The target was the T5 Orf172 DNA-binding domain-containing protein of the fungus Rhodocollybia butyracea, and the binder was a three-helix miniprotein of 71 residues.

Target sequence: MARCPTHVLHKLILYRILHAISAADGWGVVYILFEGMTQAGDWIVKIGMSTDLIRRLCEHDRVCPNPARVPLDWIPVNFRRRQEVLLHLRTEIFCVDRPRTLCPFCQRRHAELFTLRPNDVQRVLSALKRLS

Starting binder sequence: RAVRKKVRKKLRAWVKEFAKDNDFDDIPDDRIDDAIDELLDVIEDIYPDADDDEYLTYFEELLKELDKEKR

Structure prediction before any mutation:
Amino acid sequence: MARCPTHVLHKLILYRILHAISAADGWGVVYILFEGMTQAGDWIVKIGMSTDLIRRLCEHDRVCPNPARVPLDWIPVNFRRRQEVLLHLRTEIFCVDRPRTLCPFCQRRHAELFTLRPNDVQRVLSALKRLS
Amino acid sequence: RAVRKKVRKKLRAWVKEFAKDNDFDDIPDDRIDDAIDELLDVIEDIYPDADDDEYLTYFEELLKELDKEKR
């Protein structure tokens, strides 16, 4: 799926930065998972959030038994929902696409996936670390 | 980077107008400044090795596209 235009993504980032923090938002972890590679050698990653990383990773493995899944990194943050959305938007600025095809392991269309060129994986990992 | 200071001045005016146009009432100046810093951090992450001219070109094109979206 084609990514949003860059100026739209910056507008959405600014909107989210200015938006009042939801009363439902709070402390948590934002994380990045490796989910596989494309035929071209680009990485497929998942960006998510949770109040309990270990439980969430177990849920991912139970619901979607992808043997290639590997946690790449994670960071604790004061407002997990806000920071996850911001990381999604930043990542889309340079991602190759947002895959929405049926997952061969669980038969669902995952919404949190990003295809990244190998050189851009470090950009996402660096962006994650700056959330805190 | 010196160009960040120049870009910041232009961006402040745009961010204040954006907030007004999108019904963000009475946002404190320190939150405006924080929003600008966060947005500039995003831009620098896109072009970590850009020289000042490349950075400025990206910023000017971004503002141009954002101004089109105000309609």

The site centered on a target helix that presented the nonpolar side chains Leu14, Ile17 and Leu18, flanked by His7, His10, Lys11 and Tyr15, with His19 in the loop beyond. Target residues Arg82, Arg90 and Arg130 added positive charge nearby. All structures and binding outcomes here were predictions from a modeled interface, with nothing measured. Each mutant was made from, and compared with, the best design so far, called the working design.

The first mutant, Glu38Phe, changed a residue in the binder's second helix that lay against target Ile17 and formed a salt bridge with target Arg82. It was predicted to be a weaker binder than the starting design and was discarded. The model could not place it reliably on the target. A phenyl ring can cover nonpolar surface, but it cannot balance an arginine's charge, and that loss probably mattered.

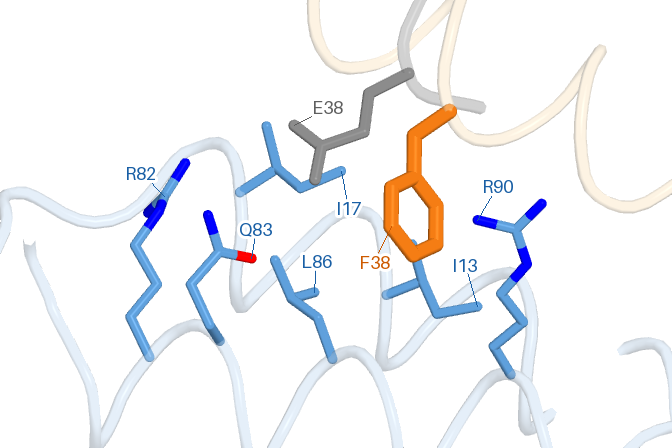
Glu38Phe is shown near target Ile17, Arg82 and Arg90, with the old side chain in gray, the new one in orange and target residues in blue. These views use one predicted model apiece and draw its polar contacts as dashes; the text counts only contacts that most of the models share.

One turn earlier in that helix, Ala35Val replaced a methyl group that rested on target Leu18. Set against the working design, the mutant ranked lower for predicted binding, and Ala35 stayed. No dependable binding geometry emerged. Valine branches close to the backbone and favors helices less than alanine does, so either crowding or helix strain could have been responsible.

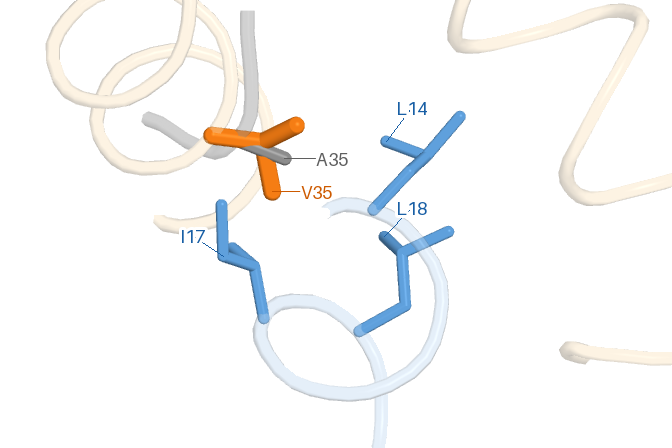
Ala35Val is shown beside target Leu14, Ile17 and Leu18.

In the binder's third helix, Tyr58Trp changed a residue that both packed against target His10 and hydrogen-bonded to it. The expectation from modeling was that this weakened binding, so it was dropped. The mutant's position on the target was uncertain. Tryptophan is bulkier and lacks tyrosine's hydroxyl, and it may have been unable to meet the histidine in the same way.

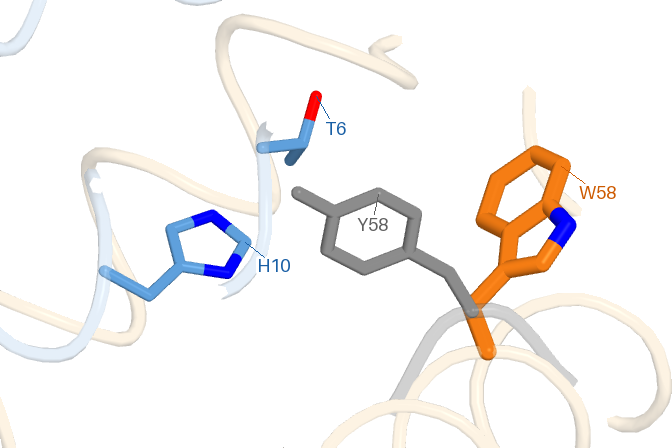
Tyr58Trp is shown with target Thr6 and His10.

Phe24Met altered the loop between the binder's first two helices, where the phenyl ring touched target Tyr15, Leu18 and His19. According to the model, binding moved neither appreciably up nor down, and Phe24 was retained. Methionine reached the same target residues, which suggested that a flexible nonpolar chain could substitute for the ring.

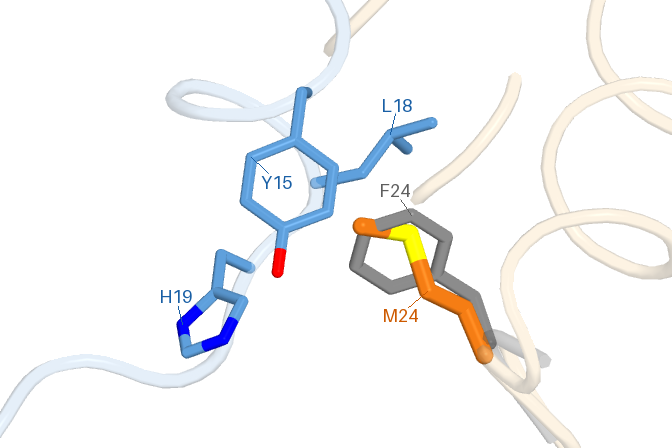
Phe24Met is shown against target Tyr15, Leu18 and His19.

Asp34Glu lengthened an acidic side chain in the second helix that had no consistent contact with the target. Given this change, the model expected improved binding, and the mutant became the working design. Glu34 packed on target Ile17 and formed a salt bridge with Arg82, apparently because the extra methylene supplied the necessary reach. Binder Glu38 gave up its own bridge to Arg82 and gained contact with target Ile13. Binder Asn22 acquired a hydrogen bond to target Tyr15, and binder Arg31 one to the backbone of His19, while binder Val15 and Val42 lost their contacts with target Leu14 and Arg90, respectively.

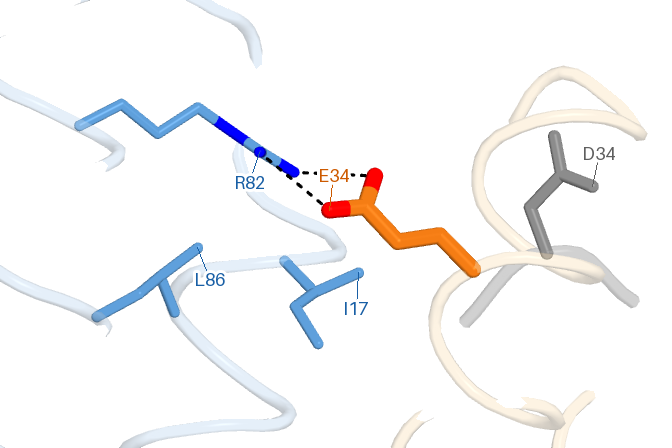
Asp34Glu is shown with target Ile17, Arg82 and Leu86.

The next mutant combined Glu34Val, at the position now touching target Ile17 and Arg82, with Pro48Glu, at a loop position that made no stable target contact. Introduced together, the changes were predicted to impair binding, and neither was kept. Val34 did not engage the target, and Glu48 only grazed target Arg123. Some nonpolar contacts of the starting design returned, but binder Arg31 lost its bond to His19, and binder Glu38 lost its contact with Ile13 and a salt bridge to Arg90. Removing the acid at position 34 was a plausible cause, although its effect could not be separated from that of replacing the proline.

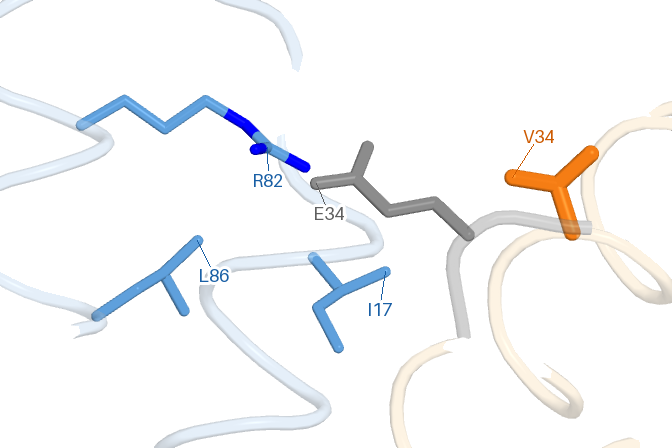
Glu34Val, one of the paired changes, is shown with target Ile17, Arg82 and Leu86.

Val42Glu introduced a charge farther along the second helix, where valine lay against target His10 in the working design. This variant was computed to be a much weaker binder and was rejected. It had no well-defined placement on the target. Despite the arginines nearby, the position may have been too enclosed for a carboxylate, which is costly to strip of water unless a partner is well placed.

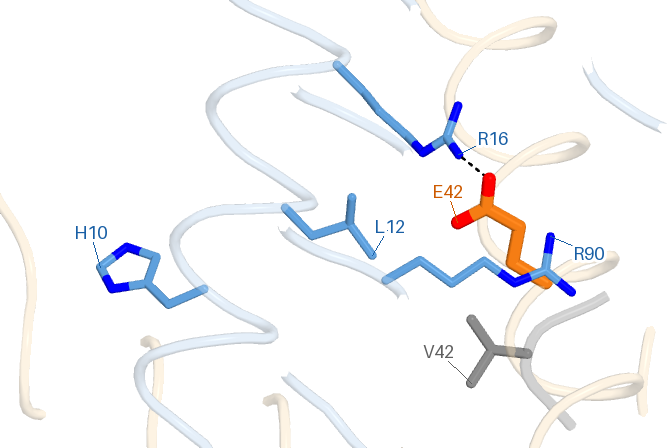
Val42Glu is shown with target His10 and Arg90.

Phe24Ile returned to the binder loop and its contacts with target Tyr15, Leu18 and His19. Compared with the working design, the mutant ranked higher for predicted binding and took its place. Ile24 kept Tyr15 and Leu18 but no longer touched His19. Binder Val15 and Ala35 now packed on target Leu18, and binder Glu38 on Leu14. In exchange, binder Phe18 lost contact with Tyr15, Asn22 lost its hydrogen bond to that residue, and Asp41 lost a salt bridge to target Arg130. Since methionine had made little difference, the benefit probably came from isoleucine's compact, branched shape, which may have let the binder settle around Leu18.

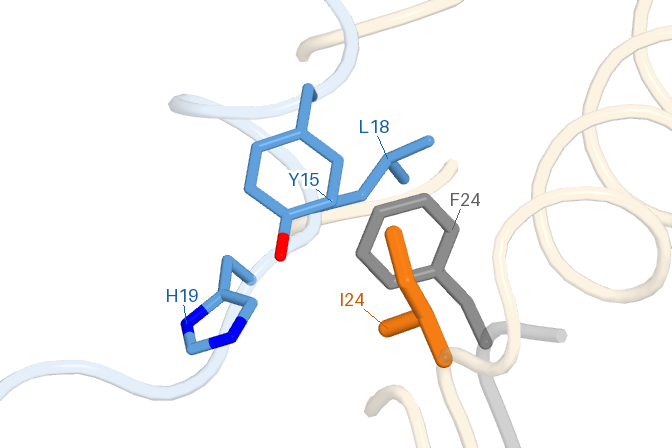
Phe24Ile is shown against target Tyr15, Leu18 and His19.

Ala35Phe placed a large ring where the binder's alanine met target Leu18. Modeling suggested that this greatly weakened binding, and it was not adopted. No reliable complex was obtained. With valine also disfavored here, the simplest inference was that the helix approached the target too closely to accommodate much more than a methyl group.

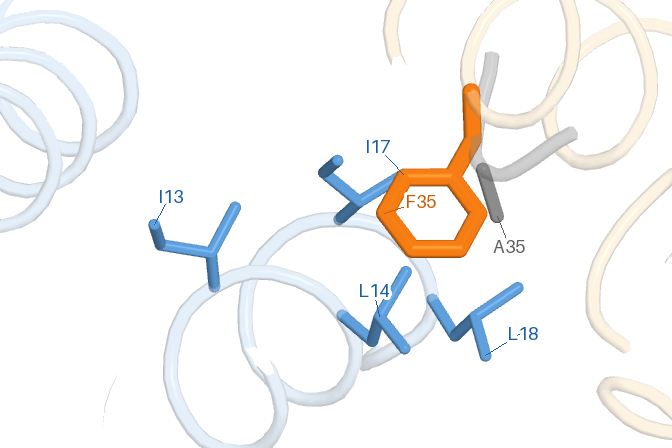
The Ala35Phe mutant is overlaid on the working design's pose, near target Ile13, Leu14, Ile17 and Leu18.

In the first helix, Phe18Ile changed a binder residue that spanned target Lys11, Leu14 and Leu18. Predicted binding moved sharply downward, so Phe18 remained. The model could not settle on an arrangement for this complex. Isoleucine presumably lacked the reach and broad face of the ring. The same substitution had been favorable at position 24, illustrating how much the value of a change depends on its surroundings.

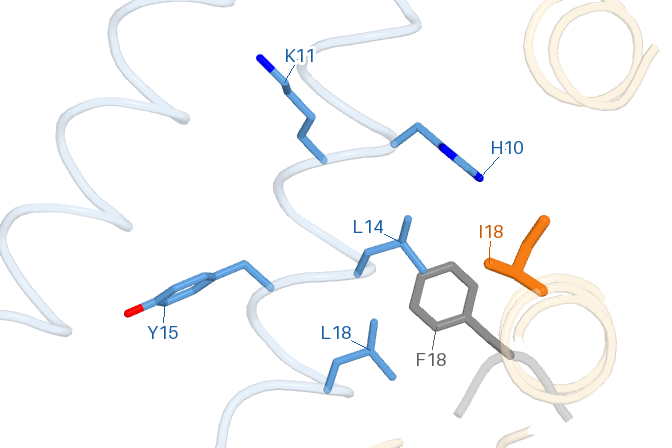
Phe18Ile is shown with target Lys11, Leu14, Tyr15 and Leu18.

Arg31Tyr and Lys70Glu were then made together. Binder Arg31, in the second helix, hydrogen-bonded to the backbone of target Leu18 and His19, whereas Lys70, near the binder's C terminus, had no regular target contact. For this pair the model expected greatly diminished binding, and both changes were set aside. The mutant could not be positioned with confidence. Loss of the arginine's hydrogen bonds was the likelier explanation, but the charge reversal at position 70 could have contributed.

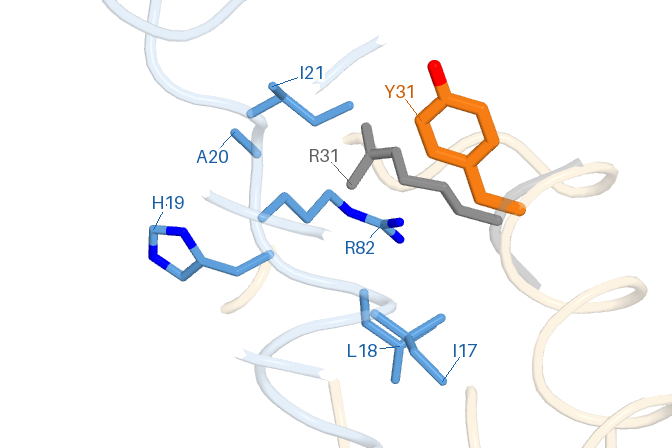
Arg31Tyr is shown near target Leu18 and His19, with the mutant overlaid on the working design's pose.

Asn22Ser shortened a residue in the binder's first helix that packed against target Tyr15. When introduced into the working design, it was predicted to impair binding severely, and Asn22 was kept. The binding geometry became uncertain. Serine may have been too short to cover the tyrosine, though so modest a contact did not fully explain so large an effect.

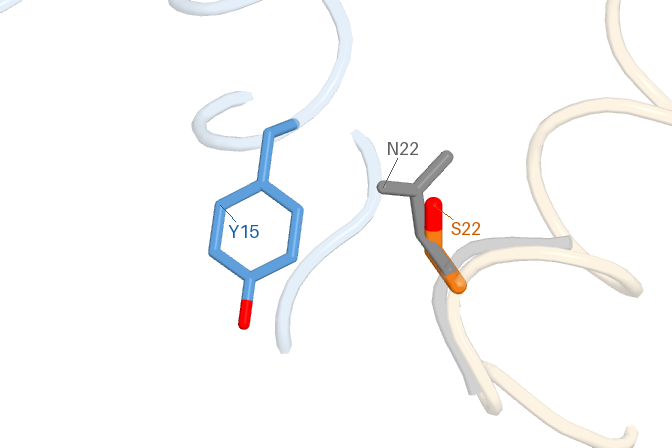
Asn22Ser is shown beside target Tyr15.

Another mutant paired Ile46Leu with Glu69Asp. Binder Ile46, in the second helix, no longer made steady contact with the target, while Glu69, in the C-terminal loop, hydrogen-bonded to target His7. The mutant was predicted to be a stronger binder and became the working design, carrying both changes forward. Leu46 likewise stayed clear of the target, and Asp69 preserved the bond to His7, so the contacts did not account for the gain. Leucine might have stabilized the helix, or the shorter acid might have held His7 with less flexibility, but neither change was tested alone.

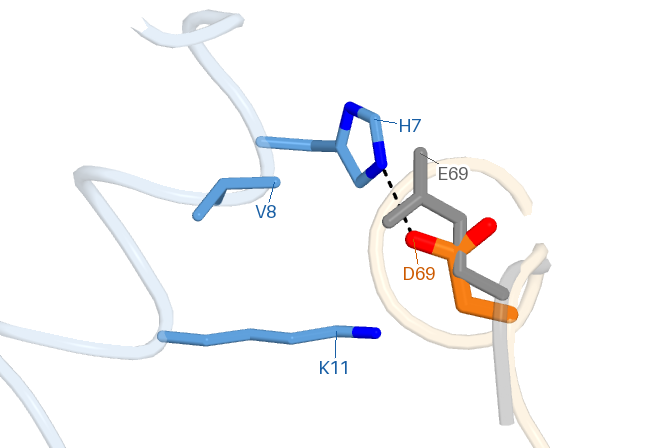
Glu69Asp, one of the paired changes, is shown with target His7, Val8 and Lys11.

Asn22Asp was combined with Glu65Ala, altering the binder residue on target Tyr15 and a third-helix residue that lay against target His7. Relative to the working design, this mutant ranked far lower for predicted binding and was discarded. Asp22 made only a glancing contact with Tyr15, and Ala65 fell short of the target. Binder Ile24 gained contact with His19, but Glu38 lost contact with Leu14. The serine mutant had already suggested that position 22 was sensitive, yet either change could have caused this decline.

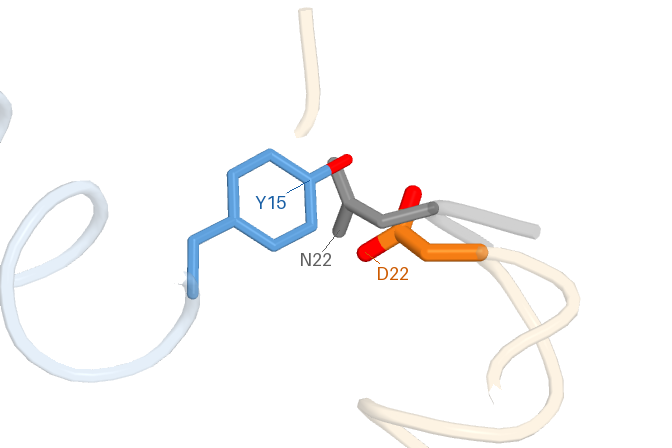
Asn22Asp, one of the paired changes, is shown beside target Tyr15.

Arg31Val put a short nonpolar side chain in place of the binder arginine that bonded to the backbone of target Leu18 and His19. The calculations indicated much weaker binding, and the change was rejected. No trustworthy placement was found. Arginine can donate hydrogen bonds to the carbonyl groups exposed at the end of a helix, which valine's side chain cannot do.

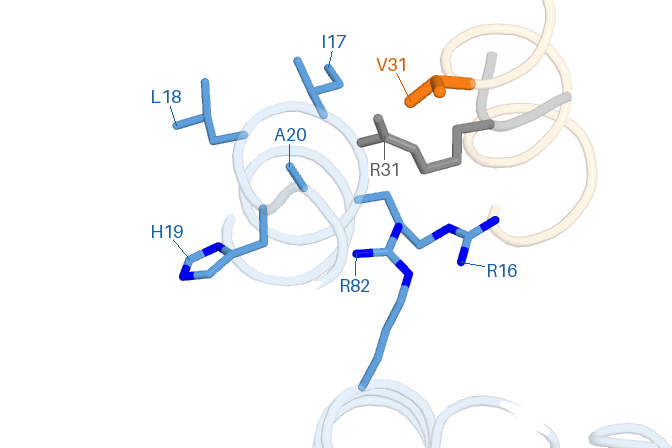
Arg31Val is shown near target Leu18, His19 and Arg82.

Arg31Trp replaced the same arginine, and its bonds to the target backbone, with a large aromatic group. In the model, binding moved steeply downward, and Arg31 stayed. Again the complex was poorly defined. Small and large replacements had now both been disfavored, suggesting that the position depended on arginine's flexible reach and hydrogen-bonding tip more than on bulk.

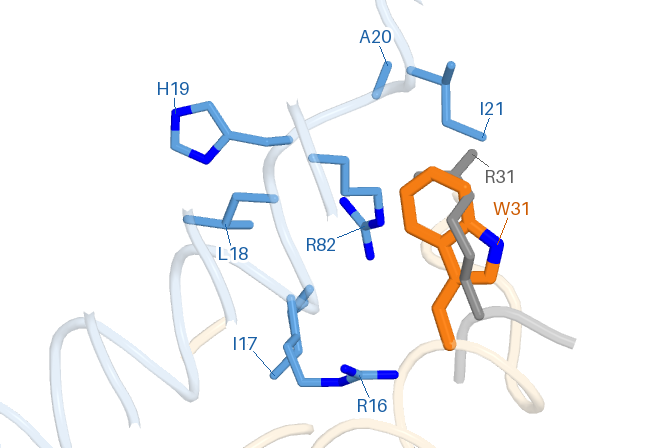
Arg31Trp is shown near target Leu18, His19 and Arg82.

The best design overall therefore carried Phe24Ile, Asp34Glu, Ile46Leu and Glu69Asp. It ranked far above the starting design for predicted binding, and its interface was modeled with confidence.

Final binder sequence: RAVRKKVRKKLRAWVKEFAKDNDIDDIPDDRIDEAIDELLDVIEDLYPDADDDEYLTYFEELLKELDKDKR

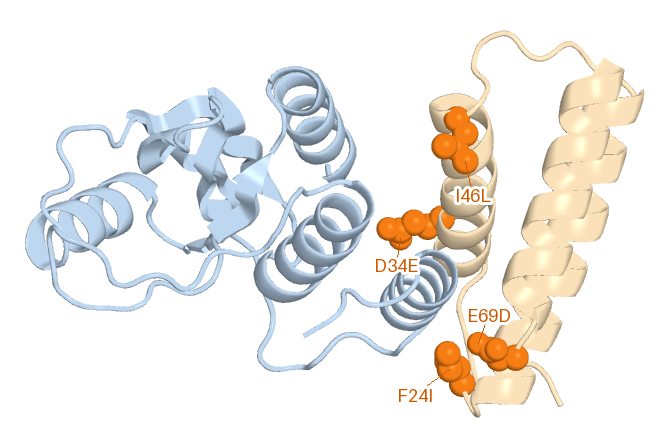
The final complex is shown with the target in pale blue, the binder in pale orange and the side chains that differ from the start as orange spheres.

For this target, the predictions favored a closely fitted nonpolar surface around its Leu14 and Leu18, supplied by binder Trp14, Val15, Phe18, Ile24, Ile27, Ala35 and Leu39. Within that surface, they preferred an aromatic ring at position 18, a compact branched chain at 24 and a very small residue at 35. Around it, they favored Arg31 for bonding to the target backbone, Asn22 against target Tyr15 and Val42 against His10. Long acidic side chains suited binder positions 34 and 38, where they could lie across target Ile17 and reach Arg82 and Arg90, respectively. Binder Asp45 paired with target Arg130, and Glu65 and Asp69 engaged His7, although their individual contributions were not established. The changes to avoid, according to the predictions, were added bulk at 35, a charge such as glutamate at 42, tryptophan at 58, shorter side chains at 18 or 22, and nonpolar replacements for the charged residues at 31, 38 and probably 34.